# Mutating a minibinder against a Thermomonospora cutinase

The target was a cutinase from Thermomonospora, a member of an enzyme family that hydrolyses the plant polyester cutin. The binder was a helical protein of 90 residues.

Target sequence: MRSRTSTLARLVATVTALTGAATGGLVALGAAPASAACSPVEVVAARGTFEPGRLGVIVGDPVFKALQGRFPKKKLSAHPVDYPADASPTSPRKGVQALVKHVTKQARACPKQKFVLVGYSQGAMVVTGALGGAVGGGTKLPKNTHAKIAAILLFGNPNRMAGKSGVAKKFAGRTLDICKKGDPVCGGGTNMAAHLAYRSDADRAARFAAEKIRKR

Starting binder sequence: MKFKDLLKMSQKEFKKFIEDNYDEFEAIMKDARQRAKDLSDESEKTGGDDELSVKLWRAMNKLIFILFAANANSKKDFKDLKKAYRDNIK

Co-folded model of the target and the binder:
């Protein structure tokens, strides 16, 4: 029985969804106003190569939904990393730059906000690169944001093809790196369907992140 | 063989290439993994830069393409993969 999602039509759109954050800069308001933009926790998700959806239909969207089910609605917000997520050689570096810019801005605007970083496939390179990994090209999150990162969730992580987690020791205890059995991108297998099957891991990842959120 | 030659193959030709040249295919995959490791190690040693970042992702993306192409289930999936890779590699 070989029923597969036959479509790499999830590669359908080289969609450069340029949803620039066009919100006008507010004068630095300090930490006083608790607005909808300053939820206690923000999920920052980097989608996979050609993955459709806001946070990504395979990982980011399901993980955010599962995590929302564990907290009051006002606890969580989400931000999709605004980057090409395509096959170009510069795509993950652009993702690192976008992630670093966003989190740095949020950390200033929302001093109490914590972050959950979610990376699937190429998006795992974006997240690990933002934490100092090689694909970042020297761009990385400032040290004063590191304590604000409650959890790091990686799926189908290509760093494993280089024999590495891509995550420095200081982050290891708050990192969950999920590799589906048979996924050739992270596990050395030949089952391409495994690389697309991470939706079923969303609840496990949300449980891990919820634990880290409650402890940090 | 050069990576660009893979992009010219039909799915049938690509599968036959792997069948007829399995040892060469495995050596190509091993070398691609080693190159990705070497670039990652160099970036850690030197603190990284834009050139190393681009080289690393280009190396990994070739490997990912080969793995996906070798396991594509249909001619349409294979063609879509090649088109997506070709249109976005620059």
């Amino acid at each position: 029985m070989r029923s597969r999602t036959s479509t790499l039509a999830r590669l359908v759109a080289t969609v450069t969804a340029l949803t620039g954050a066009a919100t006008g800069g507010l004068v630095a308001l300090g930490a006083a106003p608790a607005s909808a933009a300053c939820s206690p926790v923000e999920v920052v998700a980097a989608r996979g190569t050609f993955e459709p959806g806001r946070l990504g239909v395979i990982v980011g969207d399901p993980v955010f939904k599962a995590l929302q089910g564990r907290f009051p609605k006002k606890k969580l917000s989400a931000h999709p990393v605004d980057y090409p997520a395509d096959a170009s050689p510069t795509s993950p570096r652009k993702g690192v730059q976008a992630l670093v810019k966003h989190v740095t801005k949020q950390a200033r605007a929302c001093p109490k906000q914590k972050f959950v970083l979610v990376g699937y496939s190429q998006g795992a390179m974006v997240v690990t690169g933002a934490l100092g990994g090689a694909v970042g090209g020297g761009t990385k999150l400032p040290k004063n944001t590191h304590a604000k990162i409650a959890a790091i969730l990686l799926f189908g992580n290509p760093n494993r093809m280089a024999g590495k987690s891509g995550v420095a020791k200081k982050f290891a205890g708050r990192t969950l790196d999920i590799c589906k059995k048979g996924d050739p991108v992270c596990g050395g297998g030949t089952n391409m369907a495994a690389h697309l099957a991470y939706r079923s891991d969303a609840d496990r990842a949300a449980r891990f992140a919820a634990e880290k959120i409650r402890k940090r | 063989m050069k990576f660009k030659d893979l992009l010219k193959m039909s799915q049938k030709e690509f599968k036959k290439f792997i069948e007829d040249n399995y040892d060469e295919f495995e050596a190509i995959m091993k070398d691609a993994r080693q190159r990705a490791k070497d670039l990652s190690d160099e970036s850690e040693k030197t603190g990284g830069d834009d050139e190393l970042s681009v080289k690393l992702w280009r190396a990994m993306n070739k490997l990912i393409f080969i793995l996906f192409a070798a396991n594509a289930n249909s001619k349409k999936d294979f063609k879509d993969l090649k088109k997506a890779y070709r249109d976005n590699i620059k």

The site spanned helices and loops of the target. It offered nonpolar surface at Pro89, Pro92, Met125, Pro158 and Met161, with more at Phe50, Pro184 and Met192, and positive charges at Arg93 and Lys164. The starting binder laid helix 4 across this surface, while its helix 3 met target Ala134, Ala162 and Lys164 and its helix 5 reached target Phe50 and Ala87.

All structures and binding outcomes here were computational estimates, and none was measured. Each step was made on, and compared with, the current lead, meaning the best design up to that point.

1. D41N, in helix 3, reduced predicted binding. Binder Asp41 had formed a salt bridge with target Lys164, and the similarly sized but neutral asparagine made only a hydrogen bond to it. Binder Ser40 also stopped resting against that lysine. The charge itself therefore seemed to matter, and the starting design remained the current lead.

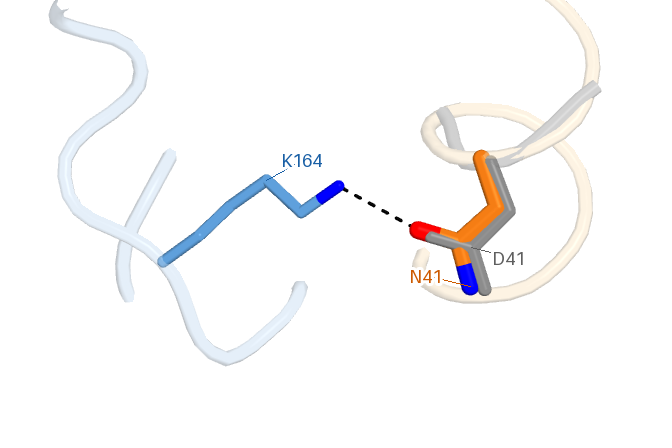
D41N beside target Lys164, with the old side chain in gray, the new one in orange and the target in blue. These views use one predicted model apiece and draw its polar contacts as dashes; the discussion ignores those that don't recur across predictions.

2. With A36W, D50L and N73W, the design was far less likely to bind, by the model, and was dropped. Binder Asp50 had made a salt bridge with target Arg93, whereas binder Ala36 and Asn73 had only grazed the target. The variant could not be placed reliably, so its contacts were unknown. Losing the charge pair and having to accommodate bulky tryptophans were both plausible costs.

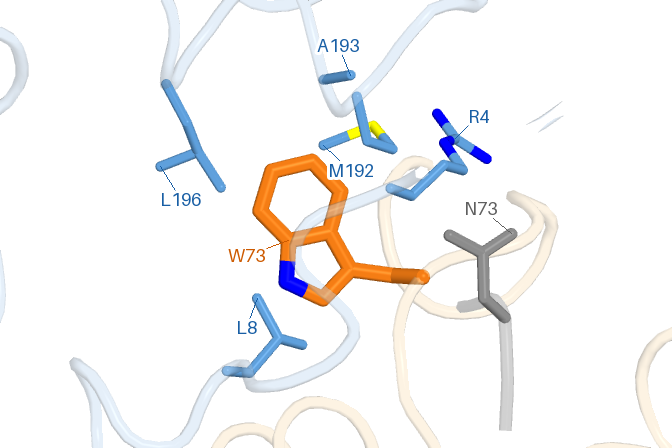
N73W, with the variant laid onto the earlier design's pose, near target Arg4, Leu8, Met192 and Leu196.

3. R58L and N73Y together weakened predicted binding and were not kept. Binder Arg58, in helix 4, had lain against target Pro89, and binder Asn73, in a loop, had just reached target Arg4. Again the modelled complex was too uncertain to interpret. This step and the previous one both put an aromatic ring at position 73, which cast suspicion on that choice without isolating it.

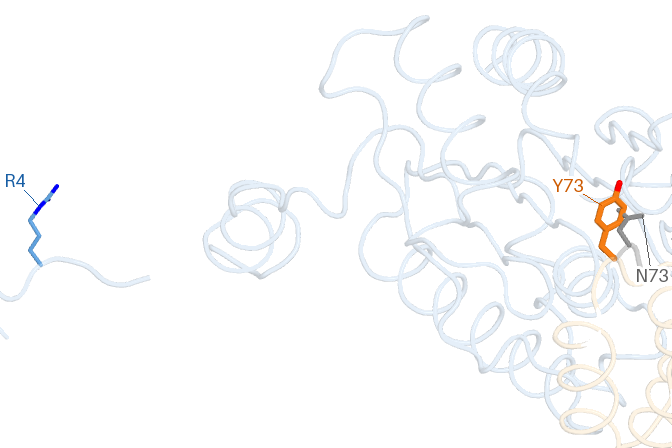
N73Y shown with target Arg4.

4. E44D, in helix 3, improved predicted binding and gave a new current lead. The shorter aspartate kept the salt bridge to target Lys164, while binder Ser40 gained a hydrogen bond to the same lysine and binder Phe68 gained contact with target Pro184. Shortening the acid may have held the lysine where neighbouring binder side chains could engage it better.

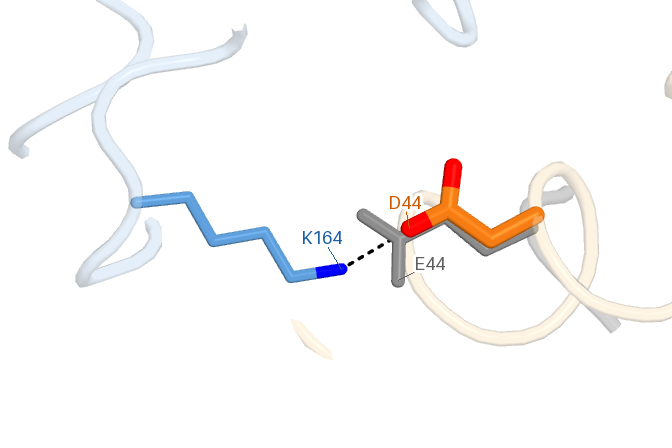
E44D shown with target Lys164.

5. V54E, L63F and L67K, all in helix 4, were predicted to be advantageous and were carried forward. Binder Val54 had scarcely reached target Pro89 and Thr90; glutamate lay against both and added a salt bridge to target Arg93. Binder Phe63 offered target Met161 a broader face than leucine had. Binder Lys67 preserved the contact with target Pro184 and hydrogen-bonded to the backbone of target Gly189. Long charged side chains may have suited these spots by supplying both a nonpolar stem and a polar tip, though no single mutation could be credited.

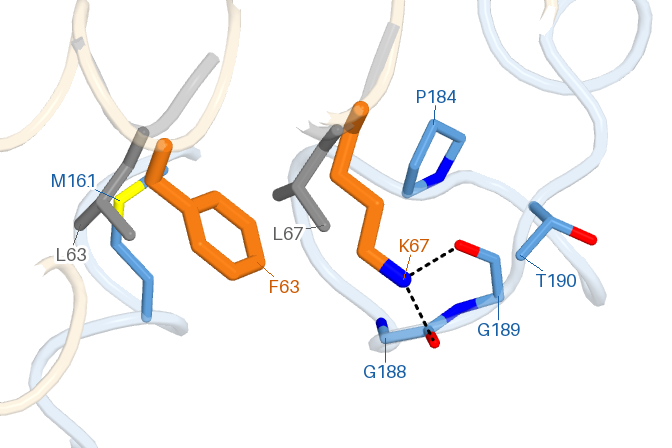
L67K and L63F with target Met161, Pro184 and Gly188 to Thr190.

6. Predicted binding was stronger with A84I and N88S, in helix 5, and both joined the current lead. Their partners stayed the same: binder residue 84 touched target Phe50, and binder residue 88 touched target Ala87. Isoleucine could plausibly cover more of the aromatic ring than alanine, but the unchanged contacts left the source of the gain open.

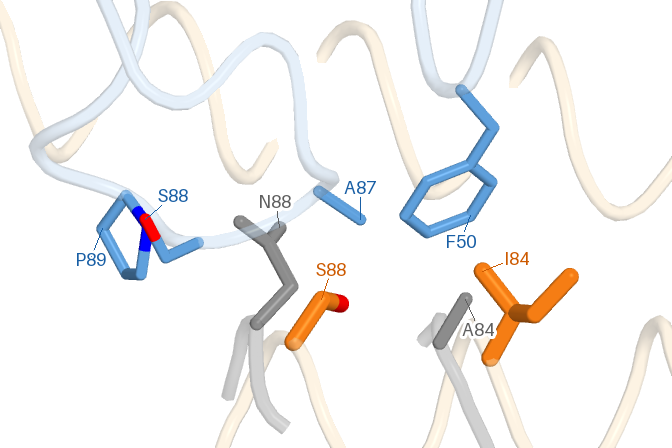
A84I and N88S with target Phe50, Ala87, Ser88 and Pro89.

7. Y22P with S43A made the design more likely to bind, by the model, and the pair was retained. Binder Ala43 sat against target Ala134 as serine had, perhaps making a better nonpolar match. Binder residue 22, in helix 3, had no lasting contact with the target as either tyrosine or proline, so any contribution from it was presumably indirect.

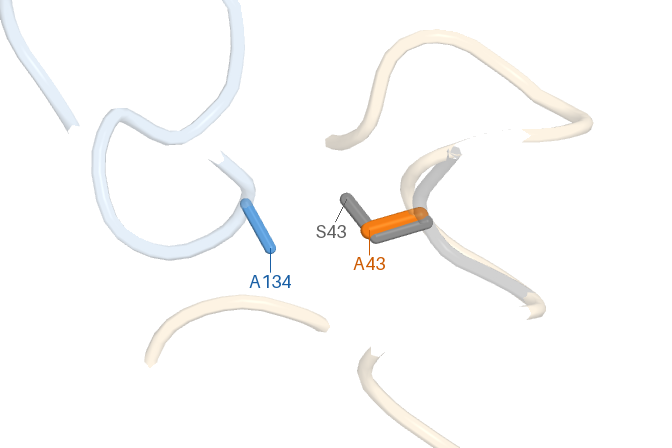
S43A shown with target Ala134.

8. G47A and G48F sharply reduced predicted binding, so the current lead kept its glycines. Both lay in the binder loop between helices 3 and 4, brushing the target around Gly137 and Gly138. Binder Ala47 made no stable contact, while Phe48 settled against target Gly133, Gly137 and Gly138. The added contact did not explain the loss. Glycine permits backbone angles that other residues resist, and this turn may have needed that freedom.

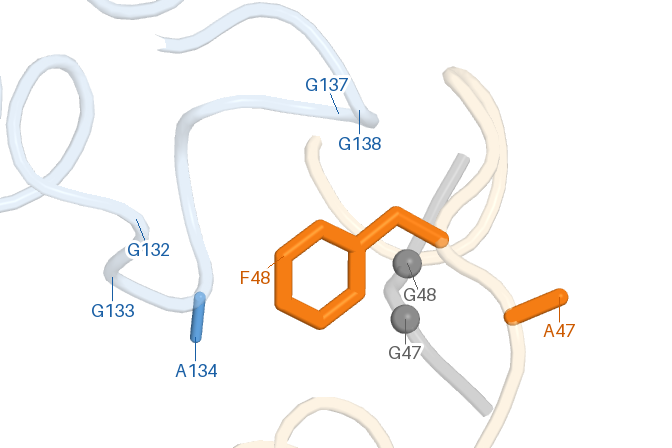
G48F and G47A with target Gly132 to Ala134, Gly137 and Gly138.

9. The combination of S53D, F68A and N71S, in helix 4, was predicted to be highly damaging and was discarded. Binder residue 53 traded its hydrogen bond to the backbone of target Val135 for bonds to target Gly136 and Gly137, and binder Ser71 bonded to the backbone of target Thr190. Binder Phe68 had touched target Leu8, Pro184, Val185, Met192 and His195, of which alanine reached only Met192. The new polar contacts probably could not repay that lost packing, although the mutations were not tested separately.

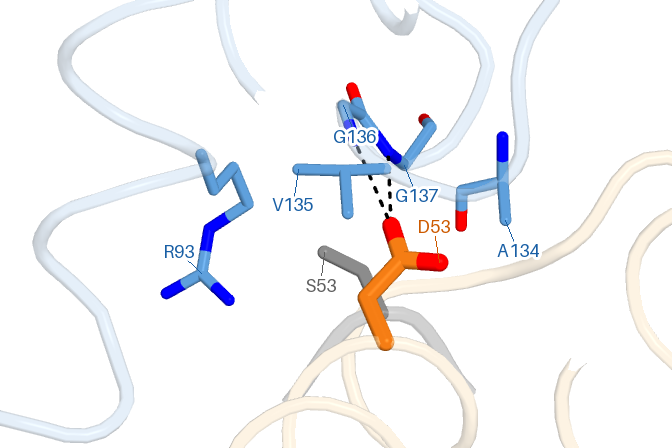
S53D with target Arg93 and Ala134 to Gly137.

10. A36N and L81E left predicted binding much weaker, and neither was adopted. In the current lead, binder Ala36 rested on target Met161; the polar asparagine only skimmed it, and binder Lys37 lost contact with target Ala162. Binder Leu81 had been marginally in touch with target Met192, and glutamate found no steady partner on the target. A polar group may have fitted poorly beside Met161, or the new charge may have unsettled the packing of helix 5.

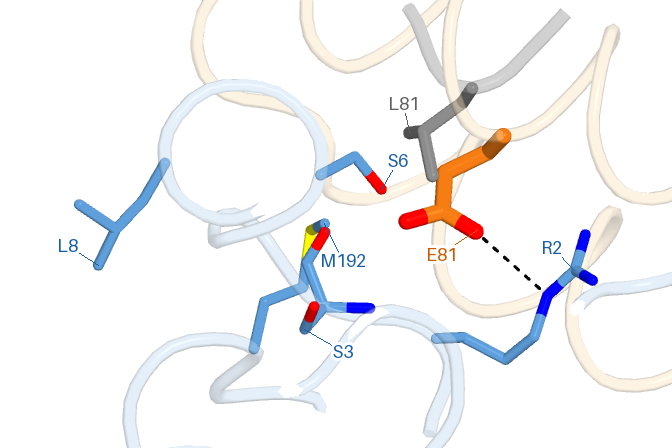
L81E with target Arg2, Ser3, Ser6, Leu8 and Met192.

11. After S40Y, M60E and N61V, predicted binding fell steeply, and the current lead stood. Binder Tyr40 gained packing and a hydrogen bond to target Asn159. However, binder Glu60 put a carboxylate where methionine had lain among target Met125, Pro158 and Met161, and binder Val61 lost asparagine's hydrogen bond to the backbone of target Ala87. Stripping water from a charge in such nonpolar surroundings was a likely penalty, possibly compounded by the missing bond.

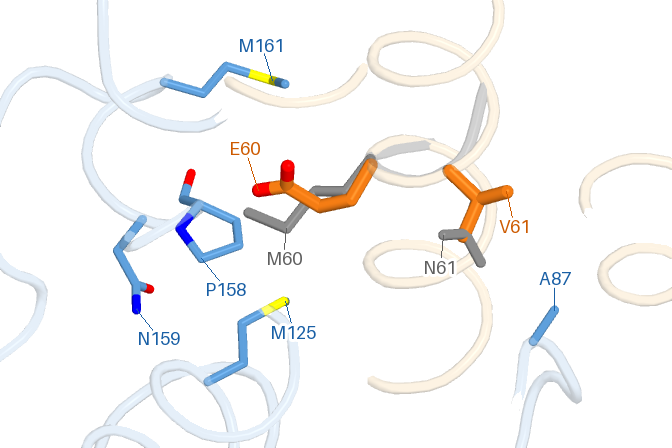
M60E and N61V with target Ala87, Met125, Pro158, Asn159 and Met161.

12. A36V and R58M improved predicted binding and entered the current lead. Binder Val36 still met target Met161, and binder Met58 still met target Pro89. Elsewhere, binder Arg33 gained a hydrogen bond to the backbone of target Met161, while binder Lys67 lost its bond to target Gly189. Both mutations made a side chain more hydrophobic against a nonpolar partner, which offered a reasonable explanation for their joint effect.

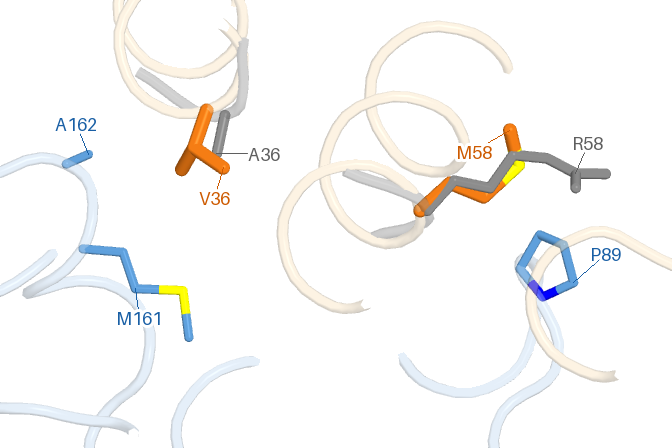
A36V and R58M with target Pro89, Met161 and Ala162.

13. S53V and W57Y made the design much less likely to bind, by the model, and were set aside. Binder Val53 still touched target Val135 but lacked the hydroxyl that had bonded to its backbone. Binder Trp57 had nestled among target Pro89, Pro92, Gln122 and Met125. Tyrosine kept those partners, reached target Ala87 and Ser88, and hydrogen-bonded to target Gln122 and the backbone of Asp86. Those additions apparently did not make up for the serine hydroxyl, the larger indole ring, or both.

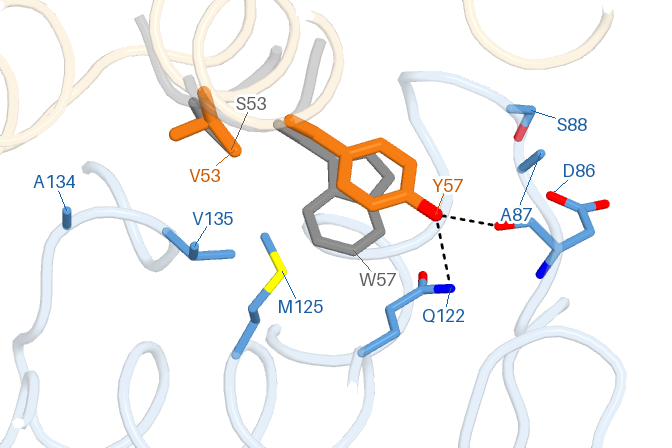
W57Y and S53V with target Asp86 to Ser88, Gln122, Met125 and Val135.

14. W57Y paired with the reversion M58R greatly reduced predicted binding and was also rejected. Binder Tyr57 made the same contacts as in the previous step, and binder Arg58 lay on target Pro89 as methionine had. Because arginine had been present in earlier leads, the tyrosine was the stronger suspect. Its smaller ring may have filled the space less well while bringing a hydroxyl that was costly to bury.

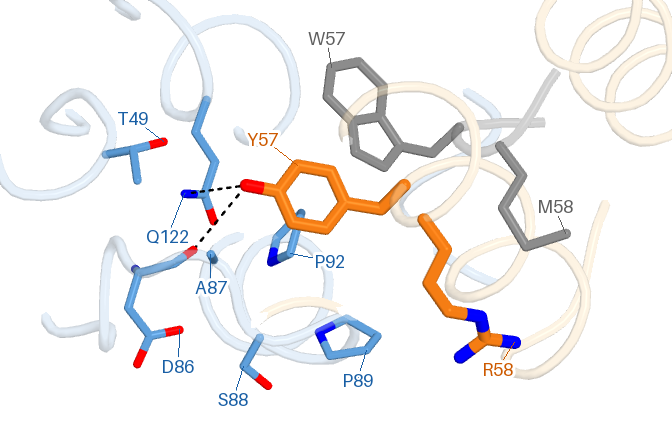
W57Y and M58R with target Thr49, Asp86 to Pro89, Pro92 and Gln122.

15. W57Y, M58R and I64V together were predicted to be severely damaging, leaving the current lead in place. Binder Tyr57 and Arg58 repeated their contacts, binder Val64 touched target Met161 as isoleucine had, and binder Lys37 came away from target Ala162. Trimming residue 64 offered no rescue. Every variant with Tyr57 had now fared badly, although that mutation was never made alone.

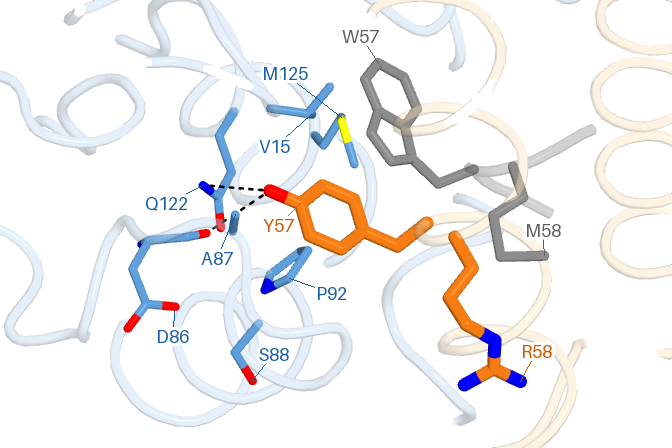
W57Y and M58R with target Asp86 to Ser88, Pro92, Gln122 and Met125.

16. Predicted binding was far weaker with S53V and Y85V, which were not carried forward. Binder residue 53 again lost its hydrogen bond to the backbone of target Val135, and binder Glu54 and Met58 slipped off target Thr90 and Pro89, respectively. Binder residue 85 made no consistent target contact before or after, though removing its ring could have disturbed the binder's own fold. The result fitted a role for the Ser53 hydroxyl without proving it.

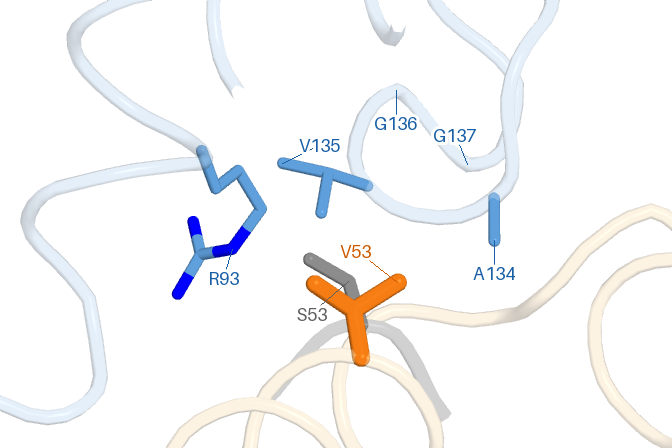
S53V with target Arg93 and Ala134 to Gly137.

17. A70P reduced predicted binding and was dropped. Neither alanine nor proline at this binder position held a contact with the target, so the interface gave no direct explanation. Proline lacks the amide hydrogen used in helical hydrogen bonding, and it may have distorted helix 4 near binder Phe68 and Asn71.

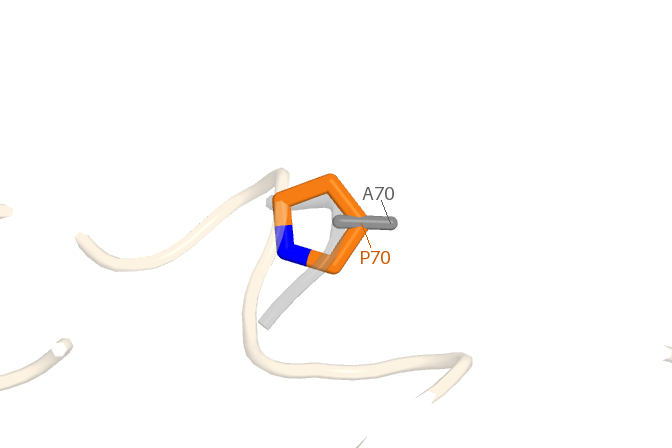
A70P in the binder, with no target residue close enough to be drawn.

The best design overall came from step 12. It carried Y22P, A36V, S43A, E44D, V54E, R58M, L63F, L67K, A84I and N88S. Its predicted binding was far stronger than that of the starting design, and its interface was modelled with confidence.

Final binder sequence: MKFKDLLKMSQKEFKKFIEDNPDEFEAIMKDARQRVKDLSDEADKTGGDDELSEKLWMAMNKFIFIKFAANANSKKDFKDLKKIYRDSIK

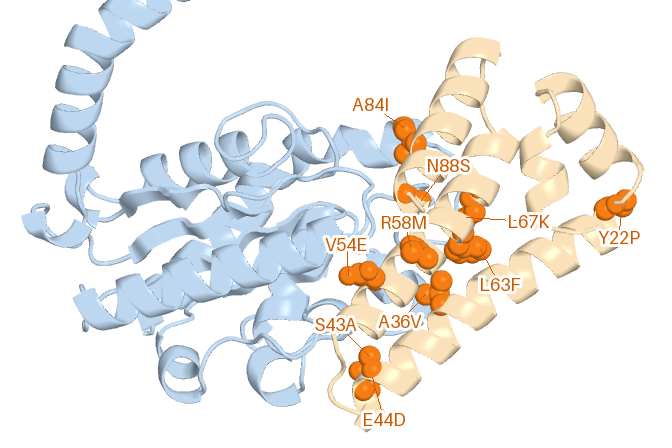
The whole final complex, with the target in pale blue, the binder in pale orange and the side chains that differ from the start as orange spheres.

Against this target, the predictions favored a broad hydrophobic face on binder helix 4. Binder Trp57 sat among target Pro89, Pro92, Gln122 and Met125, with binder Met58 also on Pro89. Binder Met60, Phe63 and Ile64 gathered around target Met161, and binder Phe68 covered target Pro184, Val185 and Met192. The flanking helices extended that face with aliphatic side chains, placing binder Val36, Ala43 and Ile84 on target Met161, Ala134 and Phe50, respectively.

Around this core, the predictions favored acids opposite the target's positive charges: binder Asp41 and Asp44 for target Lys164, and binder Asp50 and Glu54 for target Arg93. The best design also directed hydrogen-bond donors at the target backbone, notably the small binder Ser53 at target Val135 and the long binder Lys67 at target Pro184 and Gly187.

The predictions argued against neutralizing binder Asp41, putting polar or charged groups at binder positions 36 and 60, shrinking Trp57 or Phe68, replacing Ser53 or the loop glycines 47 and 48, and placing proline at position 70. The preferences at positions 41, 44 and 70 rested on single mutations, while the others were inferred from combinations. Extra contacts alone were a poor guide, since several variants gained hydrogen bonds or packing and still had much weaker predicted binding.